User: What is the target?

Reply: It is an FprA family A-type flavoprotein from the TACK group of archaea, possibly just one domain of it.

User: The binder is an 88-residue minibinder, and these are the sequences.

Target: MVFMRNVVVLYDSVTGNTAKIAESIVNGLKRGGNVNVILKKVDEKFSLRILNDADLIVLGSPARYANVTPGMHTLITAILEAIELGIINLKGKLFAFFGSYGWDGGIALEKVFNKYAKLMGLKVLLPGFLITETPSENDLKLAEEFGLKLASLLK

Starting binder: MKKGGGGKGKDKKTLKELEKEEQMLMKRLEALFTALYQVVAKLEEVKNSDDGDEEEEEELEYKIGVILIQIKVAKKELKEVREEMKEV

Predicted complex (target, then binder):
């Protein structure tokens, strides 16, 4: 018997770079099999309640001033507020993250996503998938492999 | 006749009525949180656009302010409902 796992991928993207990474990760997740994937950009319409049914939550953002974008930051704040108010409960769910950065934002993204995961009660599966600037064809191939790896860890 | 614990008007709400109010407020807060992060993400997009639409930026900033006030009010109402539920 094979269980289907629910994966929610939420991302913000300013120039399209993070969106390309997100799509490649989702392709990898789907190729790994036995997953249902919801992919949403932060400004799309969706309910925070989709997180309640997730087995894996994946967040993605480019770096902005040693942090995530304002849109992703506001989403994370909304999630934390919803947890505090009892609207959602994410404790113990699995977490992964990805992003793009310019000069030296990669360490900052790793730190802030790990901090946010802790605050949300999430368990981080892997180091973040973080690339510099515009993703190359090889970067997108590696993003797909990252998604495939995530699917294998859900089994 | 005087009613115990914070009554409003003549009729005291039942626990079932308060639970319905609580659920409505929680759904309202979820919708407001969703609107907030969506508008913030849109504002960033407009700010990084070459078009530089200052009027759209001002409208989005105003909308964010309104949403924040609505969240504050809804959170206060939820707190009050939950306090009243403790006294039923």
């Amino acid at each position: 018997m094979v269980f289907m796992r629910n994966v929610v991928v939420l991302y913000d993207s300013v120039t399209g770079n993070t969106a390309k990474i997100a799509e490649s990760i989702v392709n990898g997740l789907k190729r790994g099999g036995n997953v249902n994937v919801i992919l949403k950009k932060v400004d799309e319409k969706f309910s925070l309640r989709i997180l309640n049914d997730a087995d894996l939550i994946v967040l993605g953002s480019p770096a902005r001033y040693a942090n995530v974008t304002p849109g992703m930051h506001t989403l994370i704040t909304a999630i934390l507020e919803a947890i505090e108010l009892g609207i959602i409960n994410l404790k113990g769910k699995l977490f992964a993250f990805f992003g793009s950065y310019g000069w030296d934002g990669g360490i900052a993204l790793e730190k802030v996503f790990n901090k946010y995961a802790k605050l949300m009660g999430l368990k981080v599966l892997l180091p973040g998938f973080l690339i510099t600037e515009t993703p190359s064809e090889n970067d997108l191939k590696l993003a797909e492999e990252f998604g495939l790896k995530l699917a294998s860890l859900l089994k | 006749m005087k009613k115990g614990g914070g009554g409003k008007g003549k009729d005291k709400k039942t626990l079932k009525e308060l639970e319905k109010e609580e659920q409505m407020l929680m759904k309202r807060l979820e919708a407001l949180f969703t609107a907030l992060y969506q508008v913030v993400a849109k504002l960033e997009e407009v700010k990084n656009s070459d078009d530089g639409d200052e009027e759209e930026e001002e409208e989005l900033e105003y909308k964010i302010g309104v949403i924040l006030i609505q969240i504050k009010v809804a959170k206060k109402e939820l707190k009050e409902v939950r306090e009243e539920m403790k006294e039923v």

Where does it sit?

Reply: Mainly through its first helix, it lies against a largely hydrophobic target patch including L48, P70, T74, L75 and A78, bordered by loops and charged residues. Every structure and binding verdict here comes from computation, not measurement.

User: What about M26Y+Q38D? In the first helix, binder M26 rests on target I87, while Q38 touches target D43 and hydrogen-bonds to target E44's backbone.

Reply: Predicted affinity decreases sharply, and no reliable pose emerges. Aspartate may be repelled by that acidic loop, or tyrosine may be too bulky.

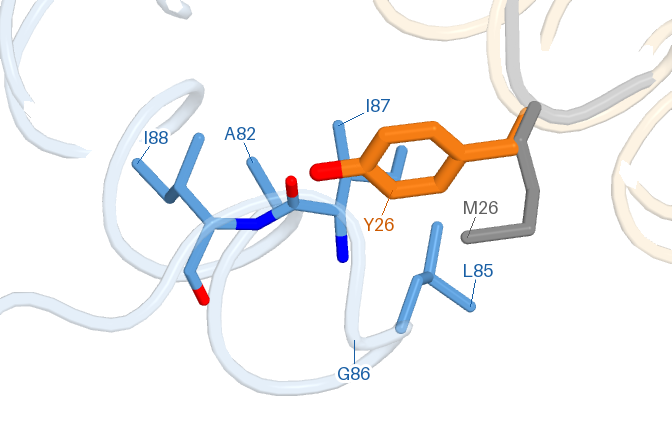
M26Y overlaid on the earlier pose near target L85 and I87, with the old side chain gray, the new orange and target residues blue. The close-ups each come from a single predicted structure, whose polar contacts are dashed; the description keeps to bonds found in a majority of the models.

User: And L36V+E44R? Binder L36 touches target T74; binder E44 lies against target V14, T69 and P70, near the like-charged D12.

Reply: This mutant ranks far lower, with no dependable placement. Arginine might suit target D12 but be repelled by nearby R64, and valine may fall short of T74.

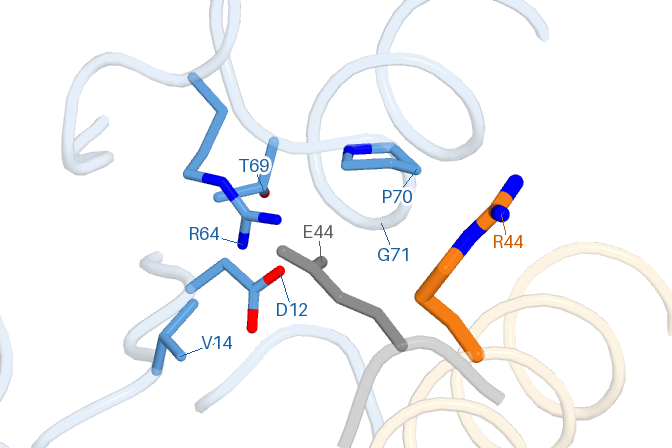
E44R near target D12, R64 and P70.

User: How does Q38H+E44L fare, replacing the binder's loop-contacting glutamine and that same glutamate?

Reply: It is predicted to impair binding severely, leaving the pose uncertain. Leucine may suit those charged surroundings poorly, or histidine may miss the backbone hydrogen bond.

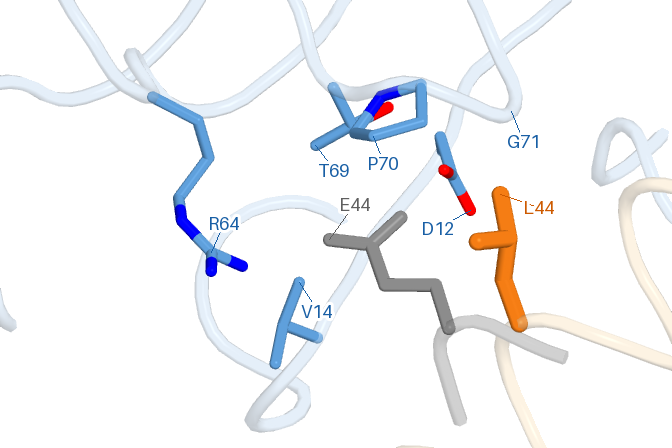
E44L near target D12, V14 and R64.

User: What of E30D+V88F? Binder E30 hydrogen-bonds to target S47 and forms a salt bridge with R49; binder V88 has no lasting contact.

Reply: The pair is predicted to be tolerated, without gain. D30 keeps S47 and trades the salt bridge for a hydrogen bond to target L48's backbone, perhaps an even exchange. F88 stays off the interface.

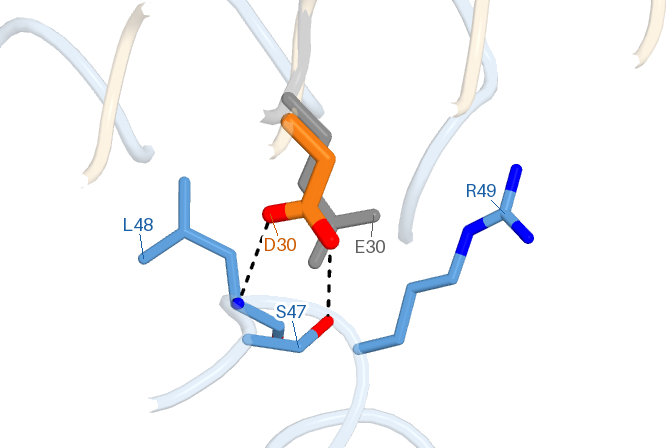
E30D beside target S47, L48 and R49.

User: What does E44D do, shortening the binder's glutamate beside target V14, T69 and P70?

Reply: It is predicted to improve binding and becomes the working design. D44 retains target P70, leaves V14 and T69, and forms a salt bridge with R64. Target D12 remains close, but the shorter side chain apparently positions its charge better.

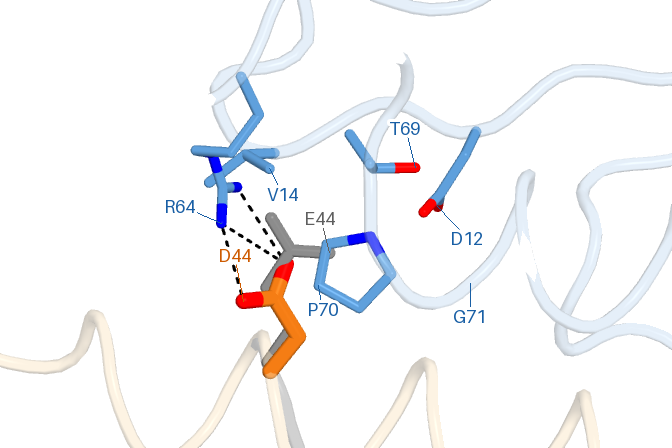
E44D among target D12, R64 and P70.

User: And Y37W? Binder Y37 nestles among target V42, F46, L48, T74, L75 and A78.

Reply: Predicted affinity is about unchanged, so the tyrosine stays. Tryptophan keeps those neighbours and hydrogen-bonds to V42's backbone, suggesting that the pocket accepts extra bulk without rewarding it.

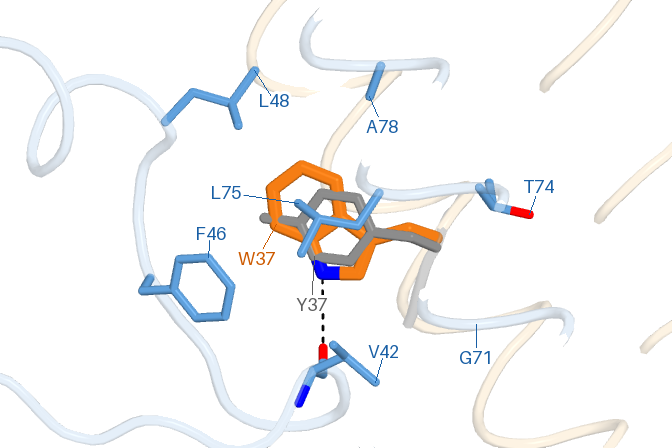
Y37W near target V42, F46, L48 and L75.

User: What happens with V40T+A41T? Binder V40 sits on target P70 and T74, and A41 on target V42.

Reply: It is predicted to be very damaging, and no convincing pose remains. Hydroxyls may be costly to bury here, or position 41 may lack room for a branched side chain.

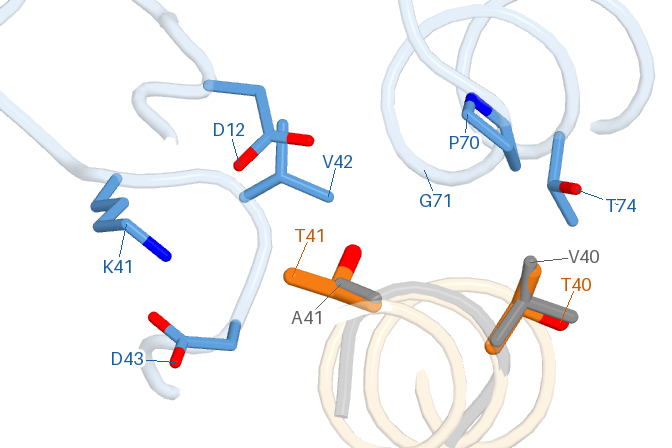
V40T+A41T near target V42, P70 and T74.

User: How about T34L+D44H? Binder T34 grazes target F46, and D44 pairs with target R64.

Reply: The mutant ranks far below the working design and cannot be placed reliably. Losing the acid beside R64 is a plausible cause, as every non-acidic replacement there fares badly, though each comes with a second mutation.

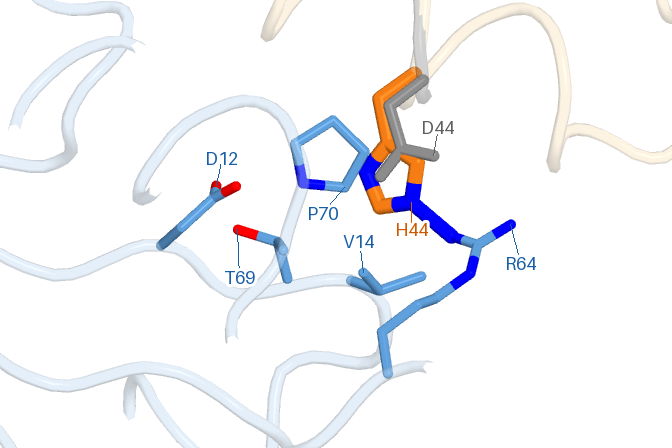
D44H near target D12, R64 and P70.

User: And L29I+E30D? Binder L29 just brushes target L85 and I87, while E30 engages target S47, L48 and R49.

Reply: It ranks about level and is not kept. I29 settles onto L85 and I87, while D30 retains the S47 and L48 hydrogen bonds but gives up R49. These shifts may offset each other.

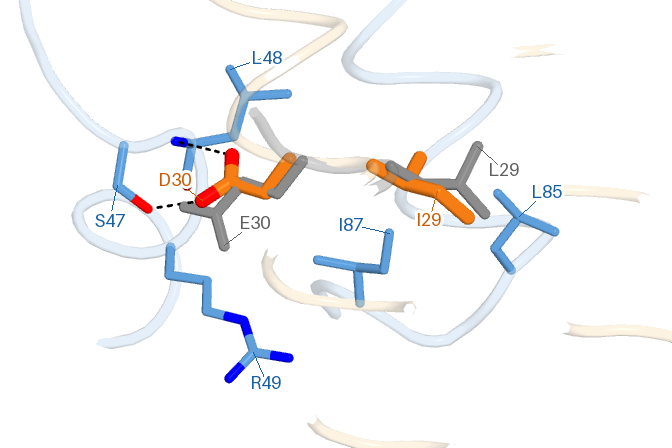
L29I+E30D near target S47, R49, L85 and I87.

User: What about R28Y+Y37M? Binder R28 makes no sustained contact, whereas Y37 fills the hydrophobic pocket.

Reply: Predicted affinity decreases steeply. Y28 makes no contact either, and M37 touches target F46, L48, T74 and L75 but loses V42 and A78. Flexible methionine may fill the pocket poorly, though its effect is not isolated.

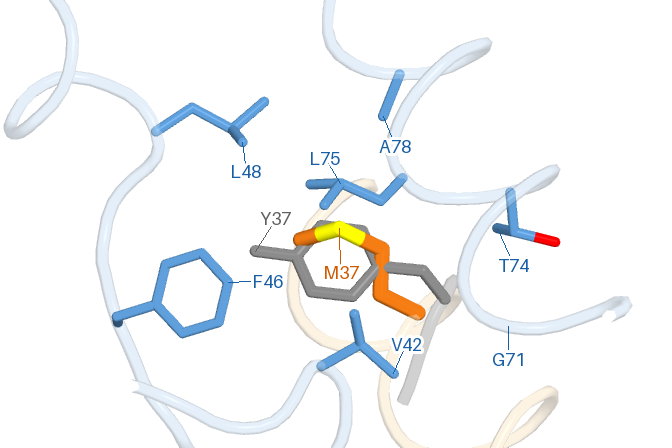
Y37M near target V42, L48, L75 and A78.

User: How does F33L do? Binder F33 lies along target A78, E81, A82 and L85.

Reply: The mutation is predicted to be tolerated, but brings no gain. Leucine loses L85 and keeps the rest, so an aromatic ring seems dispensable here.

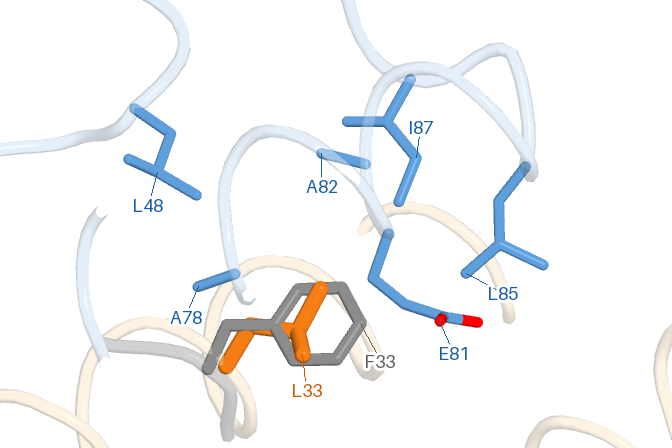
F33L beside target A78, E81, A82 and L85.

User: And A31E+Y37I? Binder A31 has no regular target partner, and Y37 is again the pocket residue.

Reply: This pair is predicted to be advantageous and joins D44 in the working design. E31 stays clear of the target. I37 touches target V42, T74, L75 and A78, while binder F33 now reaches L48 and binder T34 hydrogen-bonds to F46's backbone. A compact, branched side chain may fit more snugly, but the methionine mutant shows those F33 and T34 contacts too, and E31 could contribute.

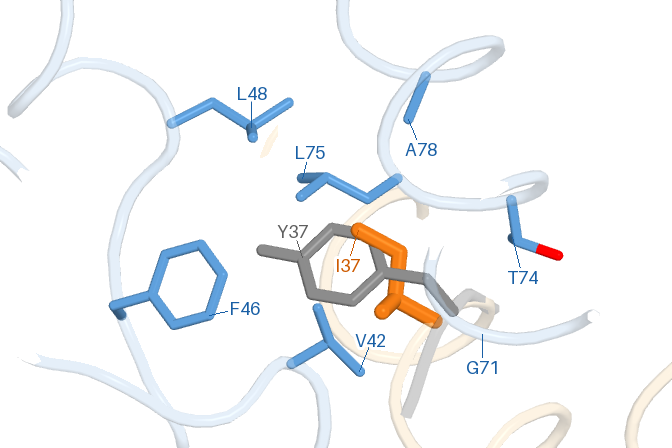
Y37I among target V42, T74, L75 and A78.

User: What of K27S+E30D? Binder K27 skims target R49, with which E30 forms its salt bridge.

Reply: It ranks higher, and both mutations enter the working design. S27 hydrogen-bonds to target R49, D30 to S47 and L48's backbone, and binder T34 shifts from F46 to L48. Since E30D brings no gain in its earlier pairings, removing a positive charge beside R49 may matter, although K27S never appears alone.

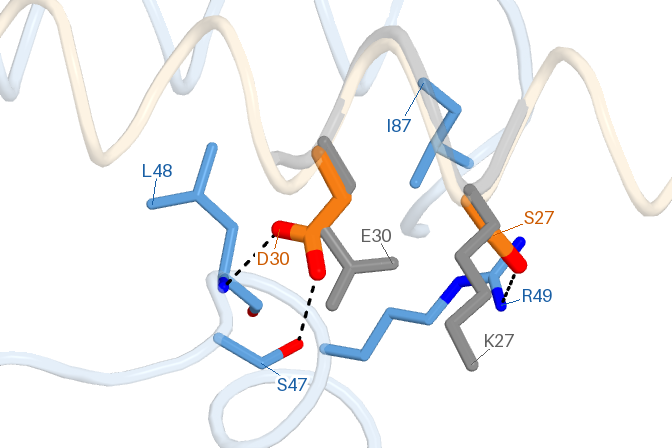
K27S+E30D beside target S47, L48 and R49.

User: How about F33Y+K42R? Binder F33 now touches target L48, A78, E81, A82 and L85; binder K42 has no stable contact.

Reply: Binding is predicted to stay much the same, so neither is kept. Y33 hydrogen-bonds to target E81 but leaves A82, and I37 loses A78, possibly cancelling the benefit. R42 finds no partner.

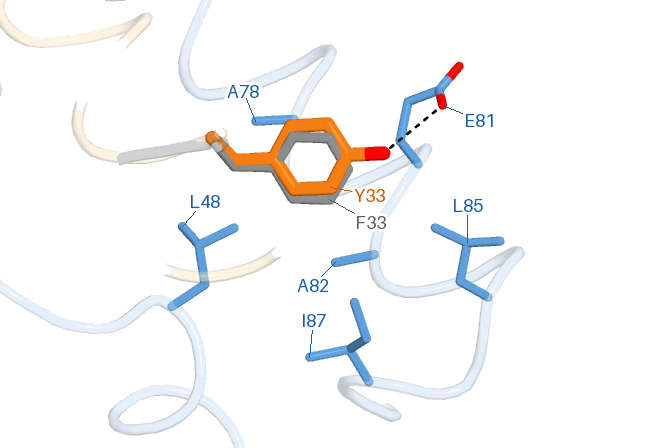
F33Y near target A78, E81 and A82.

User: And F33I+R82F? Binder F33 covers that same patch, and R82, in the second helix, hydrogen-bonds to target L85's backbone.

Reply: It is predicted to impair binding greatly. The binder adopts another pose, with I33 on target T77 and L80 and F82 out of contact. Since leucine is tolerated at 33, the cause may be isoleucine's shape or the lost arginine anchor.

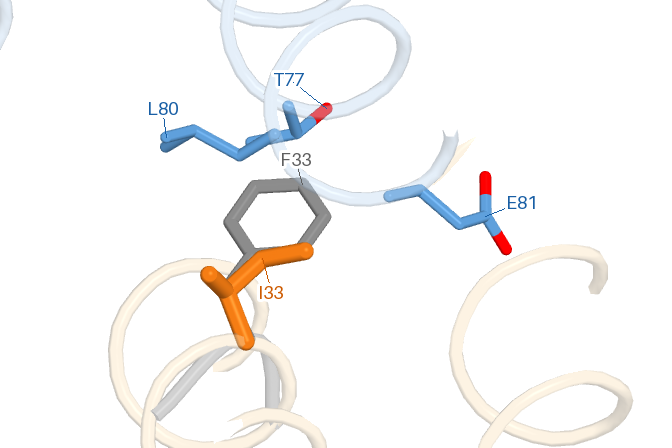
F33I near target T77 and L80, with the old binder overlaid on the new pose.

User: What does Q23E+E57M do? Binder Q23 only grazes target R49, and E57, in the second helix, has no consistent contact.

Reply: Predicted affinity hardly moves, and the working design stands. E23 forms a salt bridge with R49, perhaps too exposed to add much, while M57 remains off the interface.

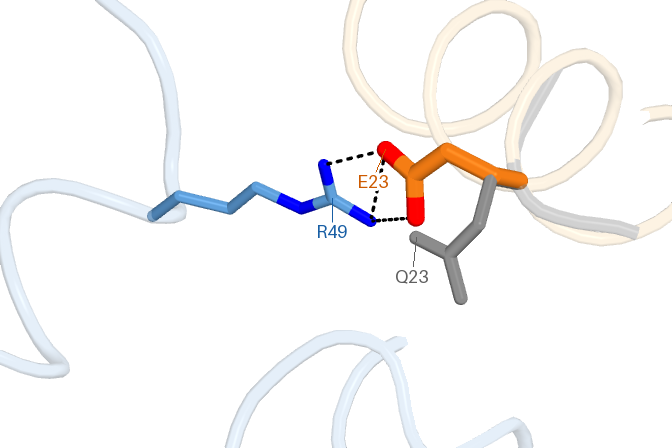
Q23E beside target R49.

User: Which design is best overall?

Reply: The one carrying K27S+E30D+A31E+Y37I+E44D ranks far higher than the start, with a confidently predicted interface.

Final binder: MKKGGGGKGKDKKTLKELEKEEQMLMSRLDELFTALIQVVAKLDEVKNSDDGDEEEEEELEYKIGVILIQIKVAKKELKEVREEMKEV

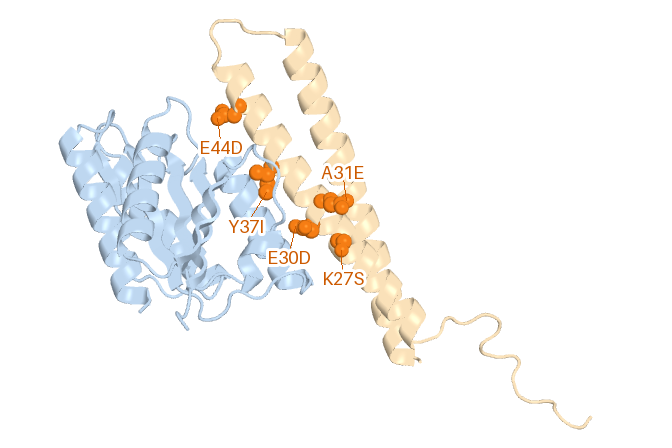
The final complex, with the target pale blue, the binder pale orange and the changed side chains as orange spheres.

User: So what does this target want from a binder?

Reply: The predictions favor a helix with a hydrophobic centre and polar edges. Binder position 37 takes isoleucine or a large aromatic in the pocket by target L75, and 33 takes phenylalanine, tyrosine or leucine over target A78. Binder M26, L36 and V40 extend the nonpolar face.

At the edges, they favor aspartate at 44 for target R64, the one gain traced to a single mutation, and serine at 27 with aspartate at 30 for target S47, L48 and R49. The best design also retains binder Q38 and R82 for backbone hydrogen bonds, and K75 for a salt bridge with target E81.

The warnings all come from paired mutations, so they are tentative: avoid losing the acid at 44, replacing Q38, putting threonines at 40 and 41, methionine at 37, or isoleucine at 33 with phenylalanine at 82.